Varying a minibinder against ribosomal protein bS16

The target is small ribosomal subunit protein bS16 from Azobacteroides pseudotrichonymphae genomovar. CFP2.

Target sequence: MATKIRLQRHGRKGYAFYHIVIADSRAPRNGNFIERIGFYNPNTNPATINLKFERALYWLNVGAQPTDTARNILSCEGIFLKKHLLEGINKGVLSEADAKSKFEAWKNVKRIAIQNEINKIYEQQRIVNKAKLESERVVNQTKTKVLAQKEKLLKEENNTPLPSE

Starting binder sequence: MRRRFERLFRILRELEEFKKIKKYLKELKKAFENADIQELFLVLQRLHVKVGDEDAVSDFVEAMHEEIAENADNFEEFAKEMVEIFEEELAKA

Structure prediction before any mutation:
Amino acid sequence: MATKIRLQRHGRKGYAFYHIVIADSRAPRNGNFIERIGFYNPNTNPATINLKFERALYWLNVGAQPTDTARNILSCEGIFLKKHLLEGINKGVLSEADAKSKFEAWKNVKRIAIQNEINKIYEQQRIVNKAKLESERVVNQTKTKVLAQKEKLLKEENNTPLPSE
Amino acid sequence: MRRRFERLFRILRELEEFKKIKKYLKELKKAFENADIQELFLVLQRLHVKVGDEDAVSDFVEAMHEEIAENADNFEEFAKEMVEIFEEELAKA
Repeated sequence: MATKIRLQRHGRKGYAFYHIVIADSRAPRNGNFIERIGFYNPNTNPATINLKFERALYWLNVGAQPTDTARNILSCEGIFLKKHLLEGINKGVLSEADAKSKFEAWKNVKRIAIQNEINKIYEQQRIVNKAKLESERVVNQTKTKVLAQKEKLLKEENNTPLPSE
Repeated sequence: MRRRFERLFRILRELEEFKKIKKYLKELKKAFENADIQELFLVLQRLHVKVGDEDAVSDFVEAMHEEIAENADNFEEFAKEMVEIFEEELAKA
């Protein structure tokens, strides 16, 4: 029996959403699964990965085989780094404190990089939205000026005495 | 869908950090009022980064991503229903 870590597609056309699942290799790709360990949404910028870290690590340790796409996600999330560090502890090459320190340092660098990217995108969206609101405000001000000028001209026309000739 | 989010909101209200989470929930409601999928995903990313360590927040974020993707082709009606749900659930806090 071969156990796989793979993506299960959901969502509508153009809006794919993937559950990251542990499943028997014989199960249909979008069929039954043993455990759902996270999700992947490629439609966000940056793409969103959420992984139940300890569950993914457990399944890898018991021999589950990730597909290529799942493997890329696990690599990005630090699962293989953690597994490598734990192996170093078992071989006596690393202390637990050294392994923990290395993993936390990696995790902090990754978190800061992701946070900075999200903040950049958020600030770009704010700038675009502010520009759209300013453009709409200018258009409305122009319409108001045109209406006010038209109203003024009508009042001037009404206040002008008709020729008595 | 309503029952799923009723359970998720109930769990969120029990968290010590709910006041912080509530700010993001109000931003999500606003994005739904505008039917703005890009803004929804952006708010969800910020919520997930800020408070995603809580299992309840992670479950809520997952449910939101899933439902947005499943309802993308009928999004305006979905968004109206979500505004109603958010209004009801935020009033309970």

All structures and binding changes described here are computed predictions, not laboratory measurements.

Round 1 makes Q45H+E70L in the starting binder, the first parent, and is predicted to impair binding. In binder helix 3, Q45 hydrogen-bonds to target T44 and the P46 backbone; histidine packs nearby but makes neither bond. In helix 4, L70 loses glutamate's hydrogen bond to the target G11 backbone. Binder H48 also parts from target N50. Lost polar contacts may explain the decline, and the parent stays.

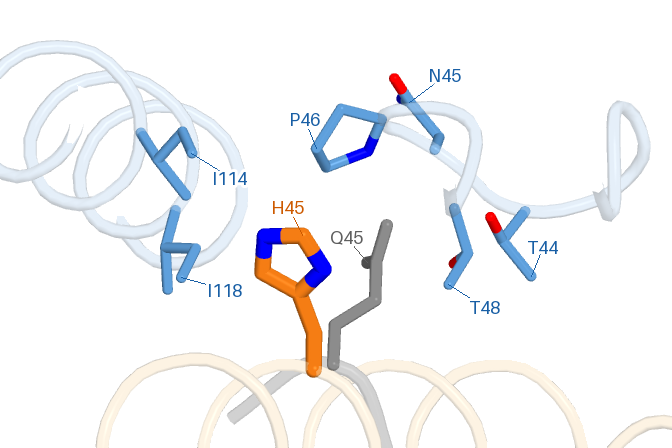
Q45H beside target T44, P46, I114 and I118, with the old side chain gray, the new one orange and target residues blue. Each close-up shows one of several predicted models, with close polar atoms joined by dashes; the discussion ignores those that don't recur across predictions.

Round 2 tries H48R+N71W, which ranks far lower. In the parent, binder H48 rests against target N50 and hydrogen-bonds to it, while N71 only grazes target R12. The variant cannot be placed reliably on the target, so its contacts cannot say which larger side chain is responsible.

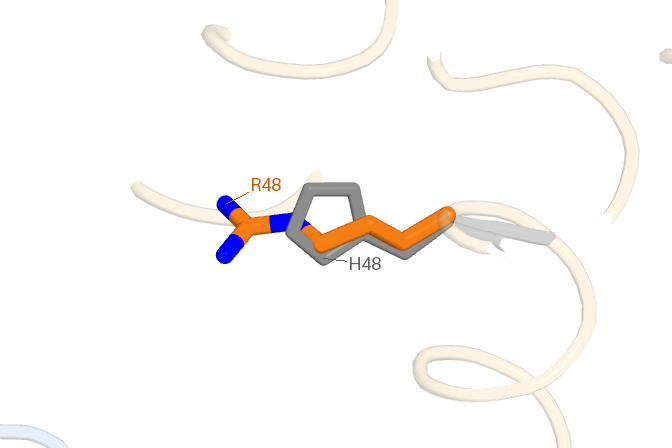
H48R, with the old binder overlaid on the new pose and no target residue near enough to draw.

Round 3, E70W+D73W, is predicted to diminish binding. The tryptophans lie along the target loop from H10 to K13, but E70's hydrogen bond to target G11 and D73's salt bridge with target R12 disappear. Aromatic packing seems a poor exchange for these polar links to a basic loop.

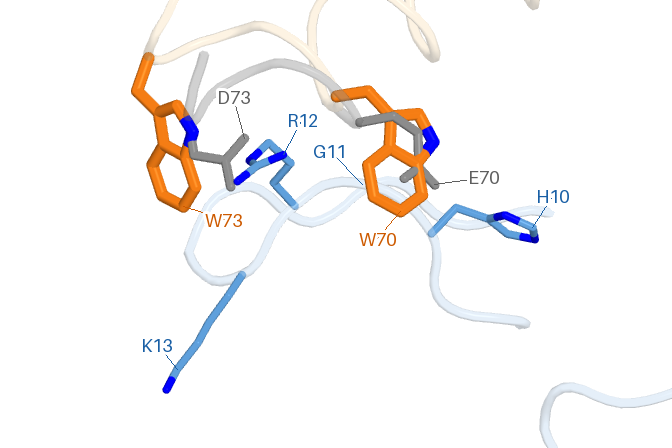
E70W+D73W beside target H10, G11, R12 and K13.

Round 4 introduces Q45R+E70F and ranks about level with the parent, which is retained. Binder R45 gives up the bond to target T44 but hydrogen-bonds to target T48 and the backbone of P46 and A47. Binder F70 hardly engages the loop that glutamate bonded to. Gains at one site may offset losses at the other.

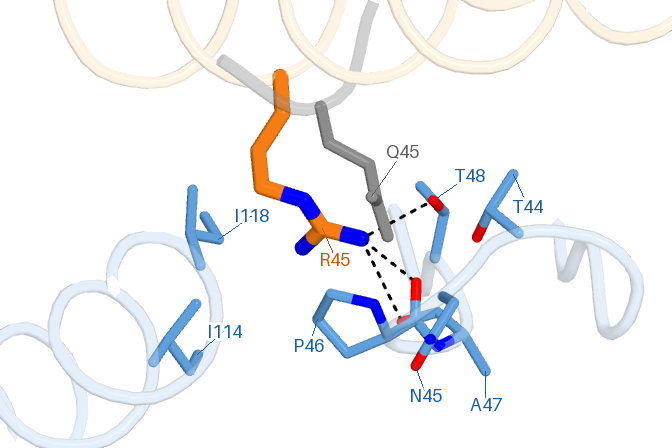
Q45R with target T44, P46, A47, T48 and I118.

In round 5, E62T+E70I leaves predicted binding essentially unchanged, and neither substitution is kept. Binder E62 hydrogen-bonds to target H19 and pairs with target R36; the shorter threonine retains only the packing against target F39. Binder I70 makes little contact. A new salt bridge from binder D59 to target R36 may compensate.

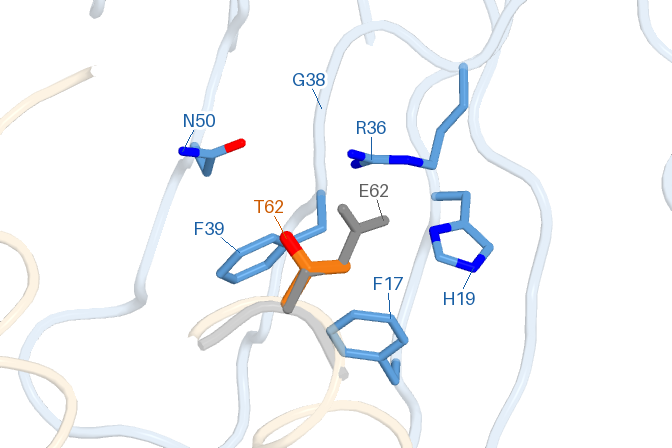
E62T with target F17, H19, R36 and F39.

Round 6 combines R46L+H48E+H65S and ranks about the same, so the parent stands. Binder L46 packs against target I118 and Y122, which arginine only brushed, and E48 preserves the hydrogen bond to target N50. Binder H65 contacted target F17, F39, N41 and T48, whereas the small serine reaches only F17. Added hydrophobic contact on helix 3 may balance that loss.

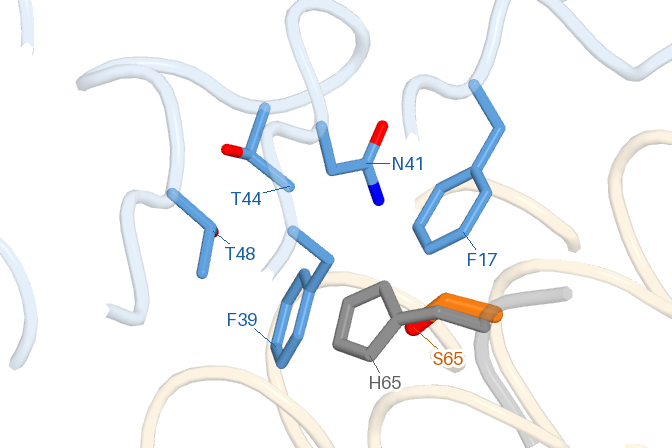
H65S with target F17, F39, N41 and T48.

Round 7 tests S58H+A69Y, which is predicted to impair binding severely. In the parent, binder S58 hydrogen-bonds to target N50, and A69 lies against target Y15 while forming a backbone-to-backbone hydrogen bond with target R12. Such close approaches may leave no room for rings, but the variant has no dependable pose to confirm this.

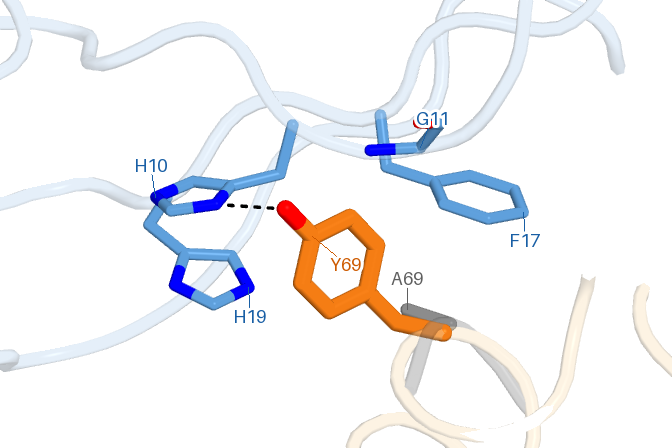
A69Y near target H10, G11, F17 and H19, with the old binder overlaid on the new pose.

Round 8 makes I37K+Q38K+F41N and is predicted to improve binding. Binder N41 keeps phenylalanine's contact with target T44 and adds a hydrogen bond to target Y15. Binder K37 touches Y15 less than isoleucine did, and position 38 remains marginal to target Q125. Elsewhere, binder I68, A69 and A72 gain packing on target Y15, F17 and R12, respectively, though a few other helix 4 contacts lapse. A polar partner for the tyrosine plausibly helps, but no substitution is tested alone. All three pass into the new parent.

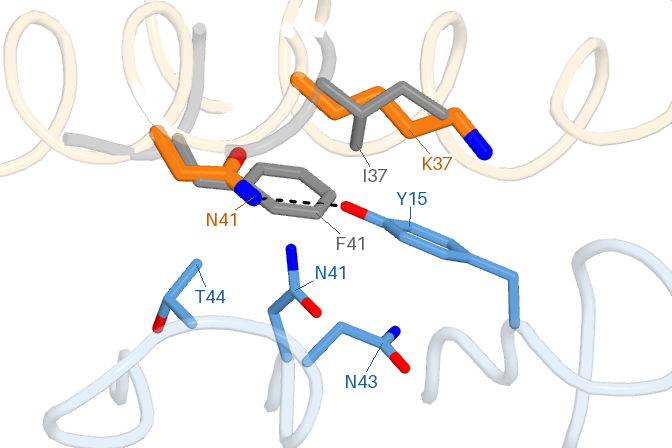
F41N and I37K with target Y15, N41, N43 and T44.

Round 9, H48V+H65M, ranks slightly higher. Binder V48 still packs against target N50, without histidine's hydrogen bond. Binder M65 trades a hydrogen bond to target N41 for packing against it, and keeps contact with target F17, F39 and T48. A flexible, nonpolar side chain may suit this aromatic patch, although the small gain could also reflect new links from binder Q45 to target T48 and binder D59 to target K52. The variant becomes the parent.

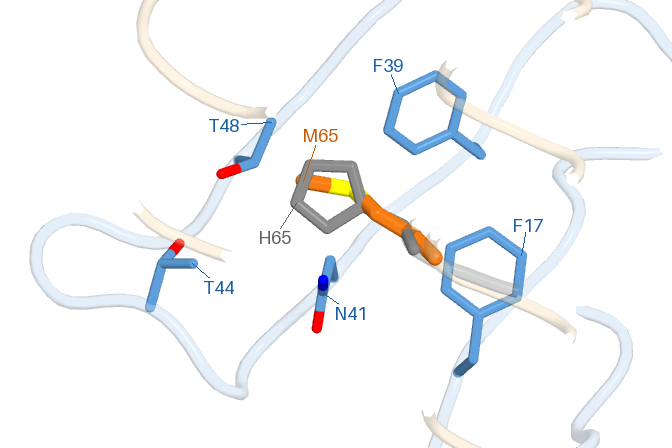
H65M with target F17, F39, N41 and T48.

In round 10, D55E+S58A is predicted to boost binding. Binder D55 had no consistent partner, but glutamate, one methylene longer, packs against target K52 and forms a salt bridge with it. Position 58 only skims target F39 and N50, as either serine or alanine. The acid's extra reach is the likelier explanation, though the pair is not separated. Both substitutions are carried forward.

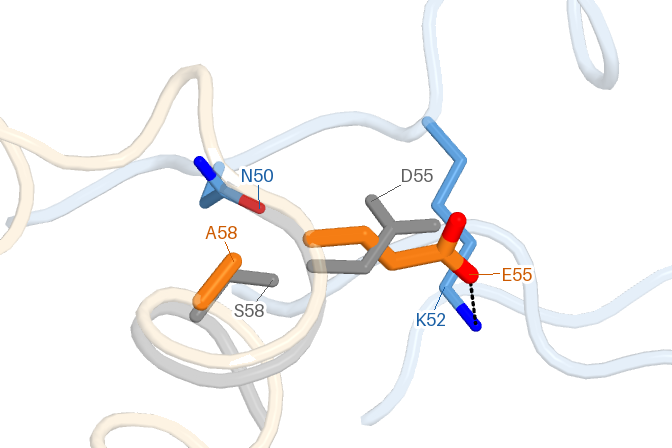
D55E+S58A beside target N50 and K52.

Round 11 tries Q45R+E62V and ranks far below the new parent. Binder R45 bonds to the target backbone at N45 and P46 but loses glutamine's hydrogen bonds to target T44 and T48. Binder V62 touches target R36 and F39, giving up target F17 and the hydrogen bond to H19. Since Q45R and a different replacement of E62 each appeared in a neutral round, the cost may come from disturbing both sites together, or from the changed parent.

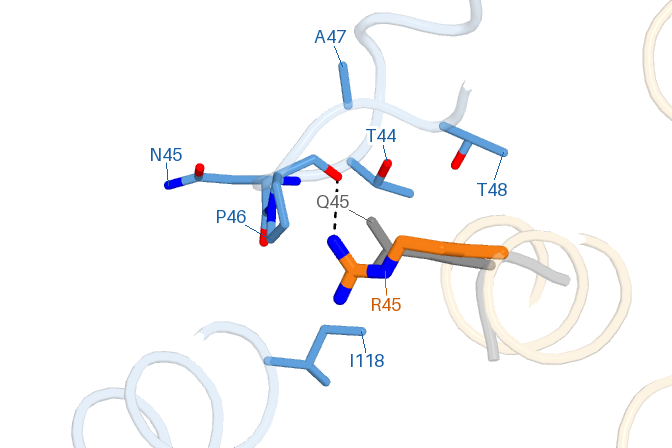
Q45R with target T44, N45, P46, T48 and I118.

Round 12 introduces E55W+D59L, which is predicted to diminish binding sharply. Both binder acids formed salt bridges with target K52, and neither hydrophobic replacement finds a lasting contact. The result supports the inference that charge pairing with this lysine matters, and the parent is kept.

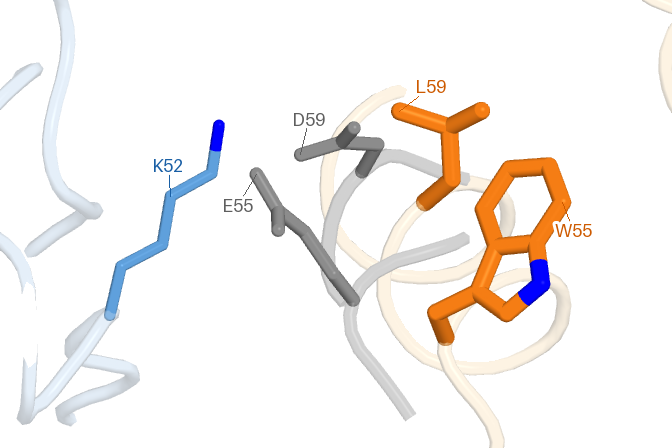
E55W+D59L beside target K52.

With N41Q+Q45F+D53E, round 13 shows no appreciable change in rank. Binder Q41 hydrogen-bonds to target Y15 and N41, as asparagine does in this parent. Binder F45 loses glutamine's hydrogen bonds but packs against target P46, T48, I114 and I118, while E53 drops aspartate's salt bridge with target K107. Nonpolar packing and new bonds from binder E39 to target Y122 and Q125 may make up the difference. The parent stays.

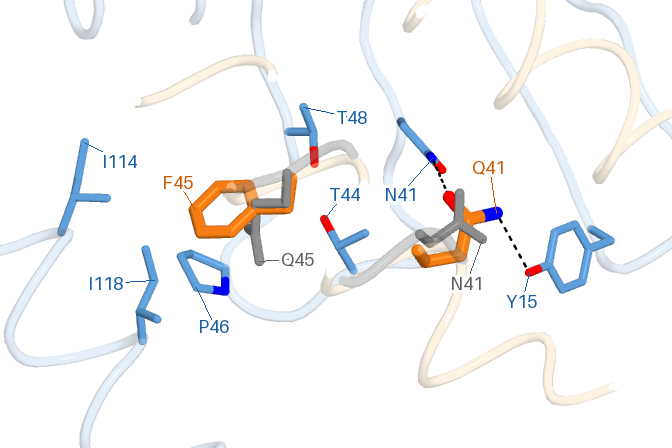
Q45F and N41Q with target Y15, N41, T44, P46, T48, I114 and I118.

Round 14 makes Q45K+E62M and ranks much lower. Binder K45 bonds to the target backbone at P46 and A47, but no longer to T44 or T48. Binder M62 packs against target H19, R36 and F39 without glutamate's hydrogen bond to H19. As in round 11, a cation at 45 and a nonpolar residue at 62 remove polar contacts at two sites, which packing apparently cannot replace.

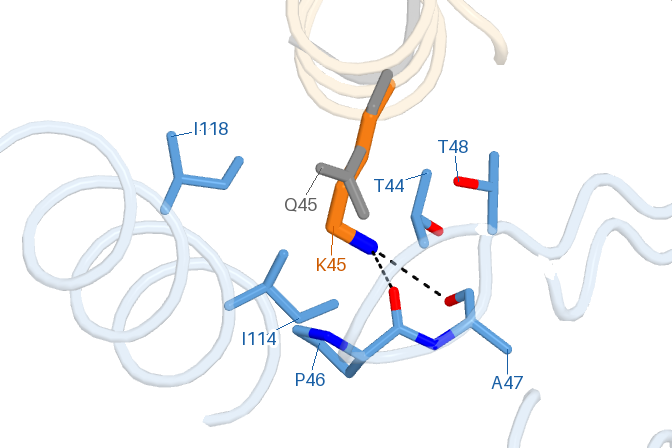
Q45K with target T44, P46, A47, T48 and I118.

The best design is the round 10 variant, which carries I37K+Q38K+F41N+H48V+D55E+S58A+H65M and ranks far higher than the start, with a confidently predicted interface.

Its sequence: MRRRFERLFRILRELEEFKKIKKYLKELKKAFENADKKELNLVLQRLVVKVGDEEAVADFVEAMMEEIAENADNFEEFAKEMVEIFEEELAKA

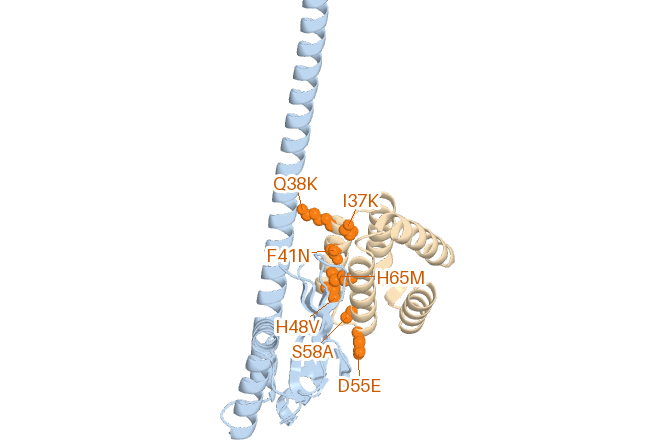
The whole final complex, with the target pale blue, the binder pale orange and side chains that differ from the start as orange spheres.

Against this target, the predictions favor an interface carried by binder helices 3 and 4 and the loop that follows. On helix 3, they favor an amide at 41 to hydrogen-bond with target Y15 and N41, and glutamine at 45 for target T44, P46 and T48, although phenylalanine is tolerated there in one combination. Valine suffices at 48. On helix 4, they favor acids at 55 and 59 facing target K52, glutamates at 62 and 66 for target H19, and, more tentatively, methionine at 65 over target F17 and F39. A small residue at 69 and aspartate at 73 suit the target loop around R12, while position 70 is more forgiving.

The changes to avoid are known only as pairs: hydrophobic residues at 55 and 59, a cation at 45 with a nonpolar residue at 62, bulky residues at 58 and 69 or at 48 and 71, and, less severely, tryptophans at 70 and 73 or histidine at 45 with leucine at 70. Overall, the predictions reward polar side chains that reach their partners more than they reward added bulk.